# Designing a minibinder against a Pelagibaculum spongiae nitrogen fixation protein

The starting design is a 65-residue minibinder that lays an N-terminal loop and two helices against its target, a nitrogen fixation protein from Pelagibaculum spongiae, or possibly one domain of it. All structures and binding outcomes here are computed, not measured.

Target sequence: MKANKVKIAISSLNGQIVTGQPGRCPKFIVFTVENRKIMSEKIIELTEDQLLSVAEQDQPHPLDGVSVLIASGVGEGFVAKMAKREIKALATSLTGPRIAAQCYLSDTLPLKAARKSKSK

Starting binder: SIYEAFEGMTEKDFIKLIAEMVRFAIKQMKEAKEPEEYIQGLENLGRALRMFLEYKKEKEEEENQ

In the binder's loop, Ala5, Phe6 and Met9 meet a target helix carrying Ile99, Gln102 and Cys103. From binder helix 1, Leu17 also reaches Ile99, while Met21, Phe24 and Gln28 meet the target's loop residues Ser93 and Pro110 to Lys112. Binder helix 2 lines the target loop from Asp107 to Leu111 with Gln40, Asn44, Arg47, Arg50 and Met51.

Every mutation is in the binder. Each mutant is built from and compared with the baseline, the best design so far.

## 1. Phe6 to Ile

Problem: If Phe6 to Ile, in the loop, is the only difference from the baseline, does binding remain the same?

Solution: Yes, predicted binding is about the same. Phenylalanine rests against the target's Gln102 and Cys103, while the smaller isoleucine keeps only Gln102. The binder's Leu17 also loses the target's Ile99. An aromatic ring seems dispensable here, but with no gain, Phe6 stays.

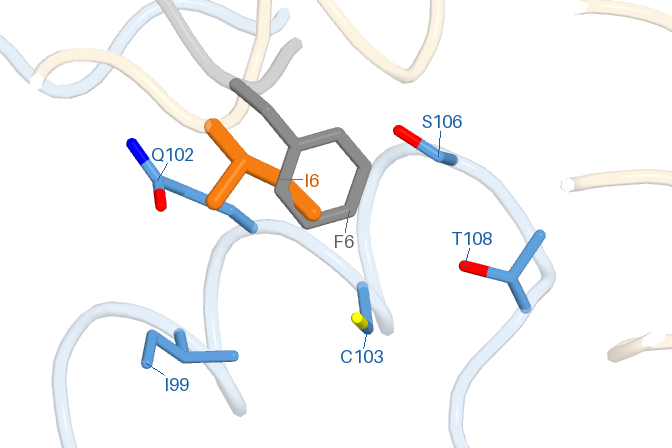
Phe6 to Ile near the target's Gln102 and Cys103, with the old side chain gray, the new one orange and target residues blue. Here and below, any dashes link polar atoms that lie close in one sampled model; the description keeps to bonds found in a majority of the models.

## 2. Asn44 to His

Problem: How does Asn44 to His, in helix 2, alter the interaction with the target?

Solution: The predicted interaction is greatly diminished. Asparagine lies against the target's Pro110 and hydrogen-bonds to the backbone of Leu111; with histidine, the binder has no reliable placement. Histidine can form hydrogen bonds too, but its larger ring probably cannot match the geometry of the small amide. Asn44 is kept.

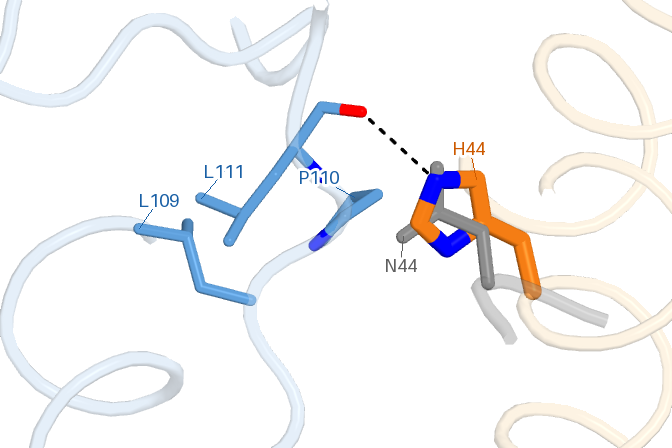
Asn44 to His beside the target's Leu109, Pro110 and Leu111.

## 3. Arg47 to Tyr

Problem: Suppose we introduce Arg47 to Tyr in helix 2. What happens to binding?

Solution: Predicted binding decreases sharply, so arginine stays. Its long, flexible side chain lies along the target's Thr108 and Leu111, and the mutant's position on the target is uncertain. A rigid ring may be unable to follow that surface, and the lost positive charge could also matter.

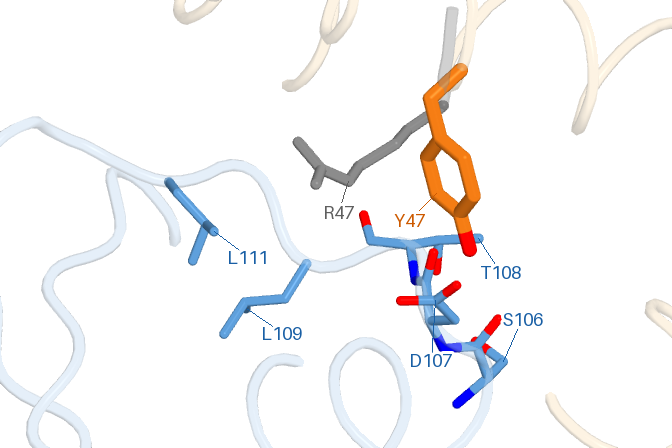
Arg47 to Tyr, laid onto the baseline's pose, near the target's Thr108 and Leu111.

## 4. Glu7 to Gln

Problem: Does Glu7 to Gln, in the loop, leave the binder binding better or worse?

Solution: Neither; predicted binding looks about equal. Glutamate only grazes the target's Lys37, and glutamine grazes Lys37, Ile38 and Gln102. The negative charge apparently contributes little from so marginal a position. The baseline keeps Glu7.

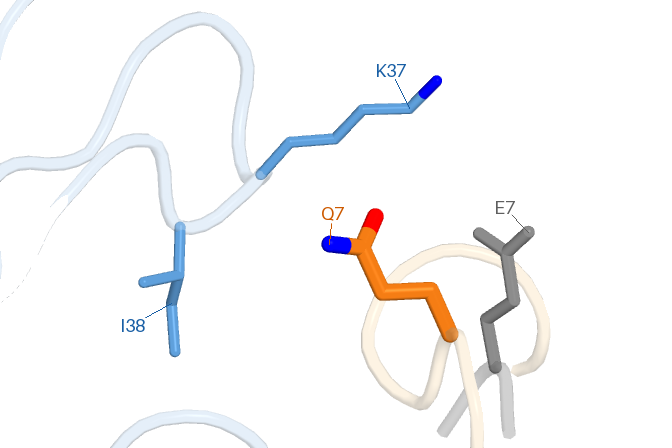
Glu7 to Gln near the target's Lys37 and Ile38.

## 5. Phe6 to His

Problem: Is Phe6 to His favourable or unfavourable for binding?

Solution: Neither; it looks neutral in the prediction. Histidine keeps the loop's contacts with the target's Gln102 and Cys103 and adds a hydrogen bond to Ser106. Next door, the binder's Ala5 gains contact with Leu105 and Ser106 but loses its backbone hydrogen bond to Gln102. These changes may cancel, and the mutation is not adopted.

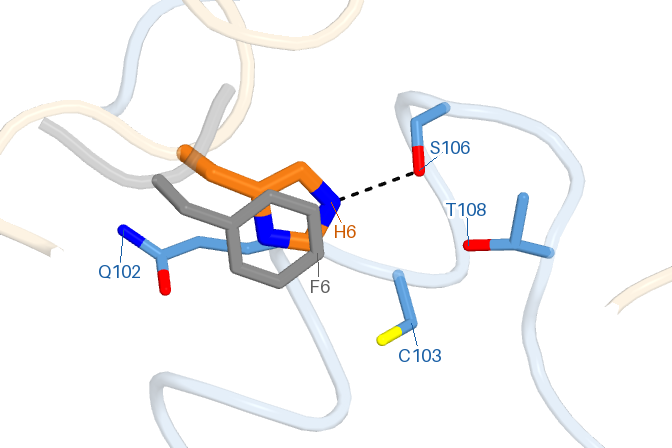
Phe6 to His among the target's Gln102, Cys103 and Ser106.

## 6. Leu17 to Asp

Problem: Does Leu17 to Asp, in helix 1, reduce how well the binder holds the target?

Solution: Yes, the predicted hold is greatly reduced. Leucine makes a hydrophobic contact with the target's Ile99, whereas the aspartate mutant finds no convincing way to dock. Burying a charge against a nonpolar surface is costly, which probably explains the loss. Leu17 remains.

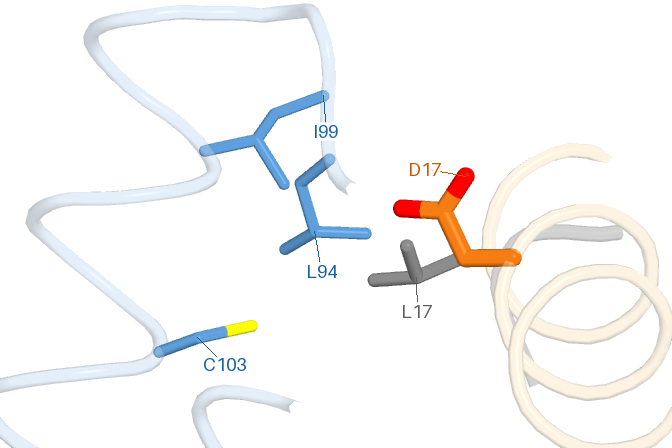
Leu17 to Asp, laid onto the baseline's pose, near the target's Leu94, Ile99 and Cys103.

## 7. Met9 to Val

Problem: If Met9 to Val, in the loop, is the only change, does binding remain the same?

Solution: No, it is predicted to increase, and this mutant becomes the baseline. Methionine presses against the target's Ile99, while the shorter valine only brushes Ile99 and Gln102.

The gains appear elsewhere in the binder: Phe6 reaches the target's Ser106, the backbone of Glu7 hydrogen-bonds to Gln102, and Leu17 meets Leu94. A smaller side chain may let its neighbours settle more closely.

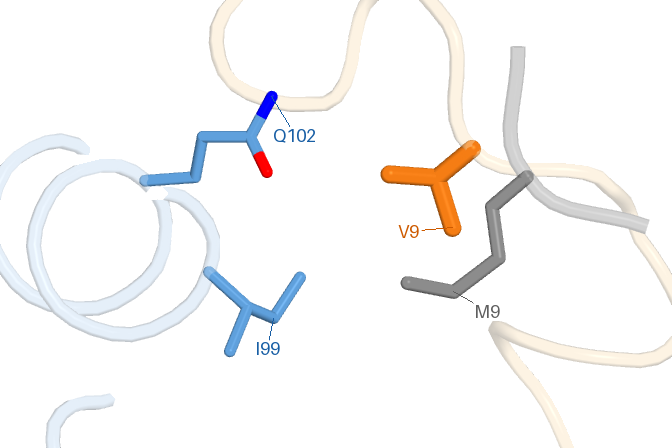
Met9 to Val near the target's Ile99 and Gln102.

## 8. Glu4 to Ile and Gln28 to Glu

Problem: How do Glu4 to Ile in the loop and Gln28 to Glu in helix 1 together alter the interaction?

Solution: The predicted interaction is diminished, and both are dropped. Either residue at position 4 only skims the target's Arg36 and Lys37. Gln28 hydrogen-bonds to the backbone of the target's Leu111, but glutamate makes just glancing contact with Leu111 and Lys112, forming no salt bridge. The binder's Leu17 also loses Leu94. The cost cannot be assigned to either mutation alone.

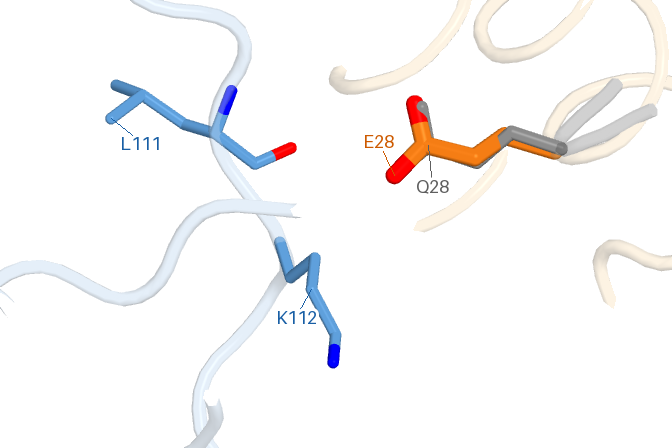
Gln28 to Glu beside the target's Leu111 and Lys112.

## 9. Lys33 to Glu

Problem: What happens to binding if we introduce Lys33 to Glu, in the loop between the helices?

Solution: Predicted binding stays about where it is. Neither side chain makes lasting contact with the target, which probably explains why reversing the charge matters so little. Lys33 stays.

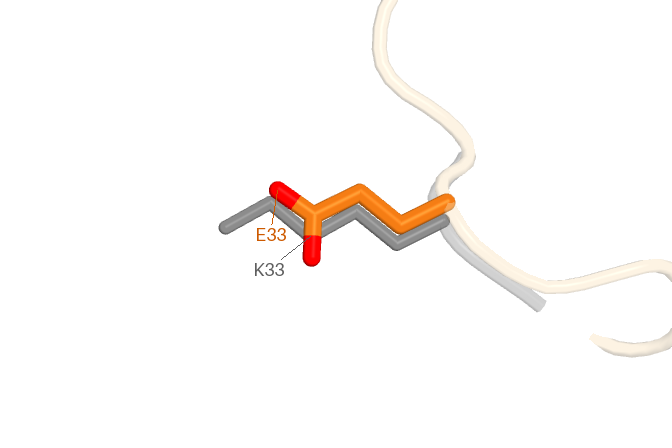
Lys33 to Glu, with no target residue close enough to be drawn.

## 10. Asn44 to Ile

Problem: Does Asn44 to Ile leave the binder binding better or worse?

Solution: Far worse, by prediction, so it is discarded. Where asparagine meets the target's Pro110 and Leu111, isoleucine yields no dependable binding arrangement. Those neighbours are nonpolar, but Leu111 offers a polar backbone, and a hydrocarbon side chain cannot hydrogen-bond to it. That is a likely cause.

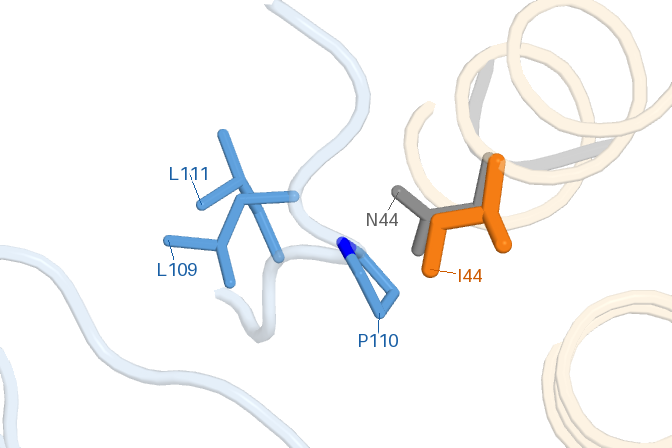
Asn44 to Ile, laid onto the baseline's pose, near the target's Pro110 and Leu111.

## 11. Phe6 to Trp

Problem: Is Phe6 to Trp favourable or unfavourable for binding?

Solution: It is predicted to be unfavourable. In the current baseline, Phe6 touches the target's Ile99, Gln102, Cys103 and Ser106; tryptophan keeps only Ile99 and Cys103. The binder also loses the backbone hydrogen bond from Glu7 to Gln102 and the contact between Leu17 and Leu94. Since isoleucine and histidine are tolerated in the starting design, the double ring may simply be too bulky. Phe6 is retained.

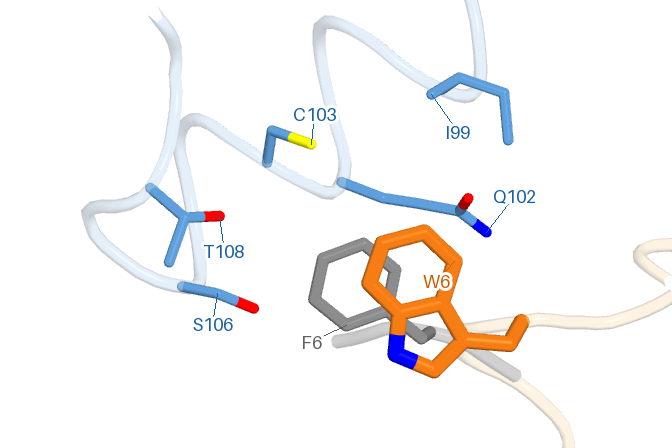
Phe6 to Trp among the target's Ile99, Gln102, Cys103 and Ser106.

## 12. Phe6 to Lys and Arg47 to Phe

Problem: Do Phe6 to Lys and Arg47 to Phe together reduce the binder's hold?

Solution: Yes, the predicted hold is much weaker, and neither is kept. Phe6 normally sits on the target helix and Arg47 on the target's Thr108 and Leu111, but this mutant cannot be placed with confidence. The tyrosine result makes a ring at position 47 a suspect, although a charge at position 6 could also contribute.

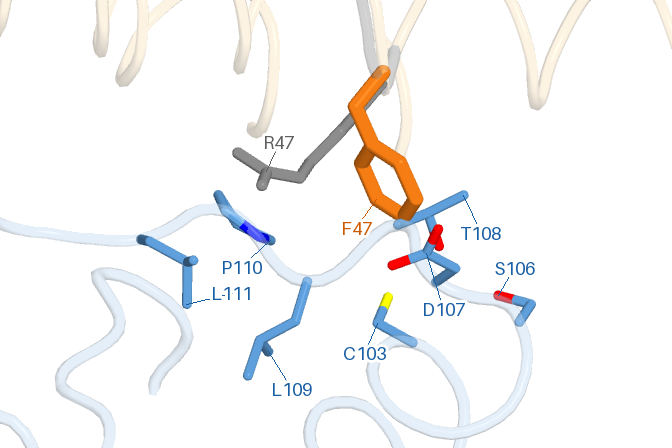
Arg47 to Phe, laid onto the baseline's pose, near the target's Asp107, Thr108 and Leu111.

## 13. Asn44 to Leu

Problem: If Asn44 to Leu is the only difference from the baseline, does binding remain the same?

Solution: No, it is predicted to fall steeply, and the modelled complex is again unreliable. Leucine resembles asparagine in shape but cannot supply its hydrogen bond to the backbone of the target's Leu111. Together with histidine and isoleucine, this suggests that the site needs both compact size and a well-placed polar group. Asn44 stays.

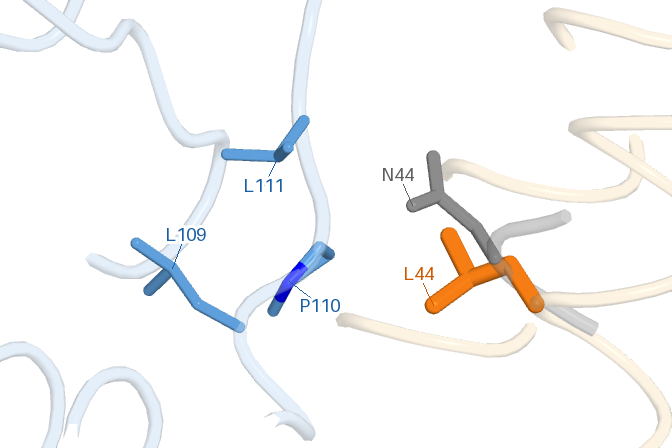
Asn44 to Leu beside the target's Leu109, Pro110 and Leu111.

## 14. Gln40 to Asp

Problem: How does Gln40 to Asp, in helix 2, alter the interaction?

Solution: The predicted interaction is diminished. Glutamine leans on the target's Leu111, while aspartate loses that contact and only just reaches Ala113. Shorter and charged, it is probably a poor cover for a leucine side chain. Gln40 is kept.

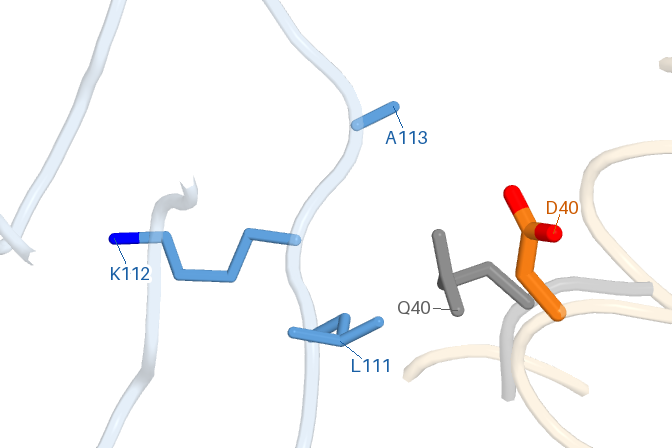
Gln40 to Asp near the target's Leu111, Lys112 and Ala113.

## 15. Met21 to Asn

Problem: Suppose we introduce Met21 to Asn in helix 1. What happens to binding?

Solution: Predicted binding increases, making this the new baseline. Methionine at this stage touches the target's Thr108 and Pro110. Asparagine keeps only Pro110, but the binder's Phe24 now reaches that proline too. No new hydrogen bond to the target appears, so the benefit may come from making room for the aromatic ring.

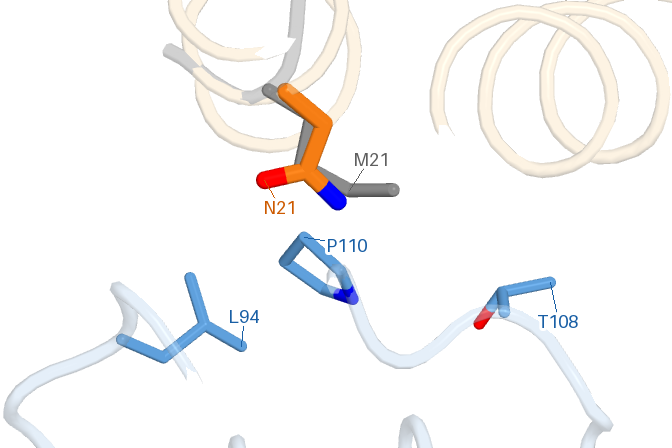
Met21 to Asn near the target's Thr108 and Pro110.

## 16. Ala5 to Ile and Gln28 to Met

Problem: Do Ala5 to Ile in the loop and Gln28 to Met in helix 1 leave binding better or worse?

Solution: Better, in the prediction, and both join the baseline. Ala5 by now only brushes the target's Arg36, Gln102 and Ser106. Isoleucine fits against all three plus Leu105, and its backbone hydrogen-bonds to Gln102.

Met28 gives up glutamine's hydrogen bond to the target's Leu111 and lies against Lys112, whose long carbon chain can suit a nonpolar partner. Either mutation, or both, may supply the gain.

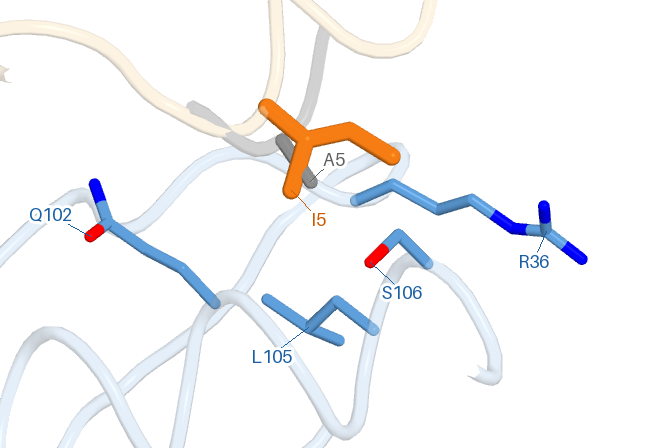
Ala5 to Ile among the target's Arg36, Gln102, Leu105 and Ser106.

## 17. Ile39 to Glu and Met51 to Leu

Problem: Are Ile39 to Glu and Met51 to Leu, both in helix 2, favourable or unfavourable together?

Solution: Neither; the pair is predicted to be about neutral. Position 39 has no persistent target contact with either residue, and leucine meets the target's Thr108 as methionine does, consistent with a conservative swap. The binder's Leu17 gains contact with Cys103 without evident benefit. The baseline is unchanged.

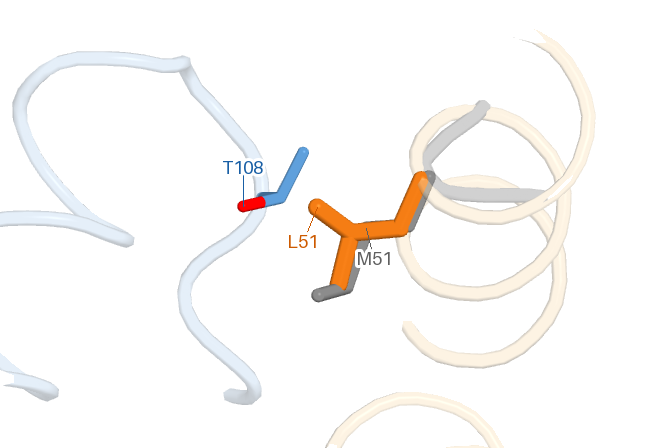
Met51 to Leu beside the target's Thr108.

## The final design

The best design is mutant 16, carrying Ala5 to Ile, Met9 to Val, Met21 to Asn and Gln28 to Met. Its predicted binding is far better than the starting design's, and its interface is modelled with confidence.

Final binder: SIYEIFEGVTEKDFIKLIAENVRFAIKMMKEAKEPEEYIQGLENLGRALRMFLEYKKEKEEEENQ

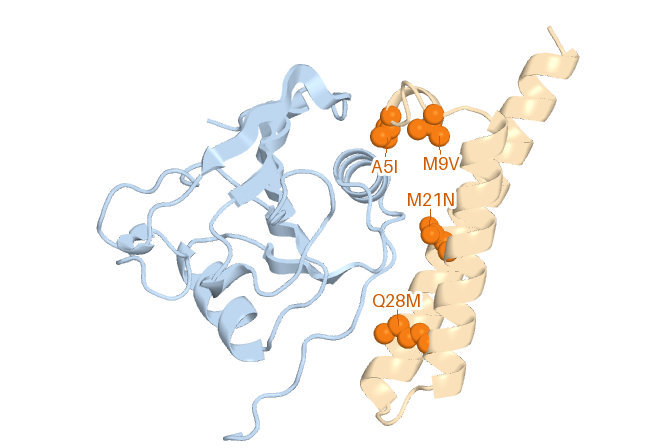
The final complex, with the target pale blue, the binder pale orange and side chains that differ from the start shown as orange spheres.

## What this target wants

Along the target loop from Asp107 to Leu111, the predictions favour keeping the binder's Asn44 for its hydrogen bond to the Leu111 backbone, with the long side chains of Gln40 and Arg47 alongside. Methionine or leucine at binder position 51 can cover Thr108. The final model also has salt bridges from the binder's Arg50 to Asp107 and Glu36 to Lys116, though neither is tested by mutation.

Around the target helix, they favour a hydrophobic Leu17 against Leu94 and Ile99, and a medium-sized residue such as phenylalanine at binder position 6. Smaller side chains at positions 9 and 21 appear to help neighbours, including Phe24, make contact. The nonpolar Ile5 and Met28 are favoured as a pair.

The predictions argue against histidine, isoleucine or leucine at binder position 44, an aromatic ring at 47, aspartate at 17 or 40, and tryptophan at 6.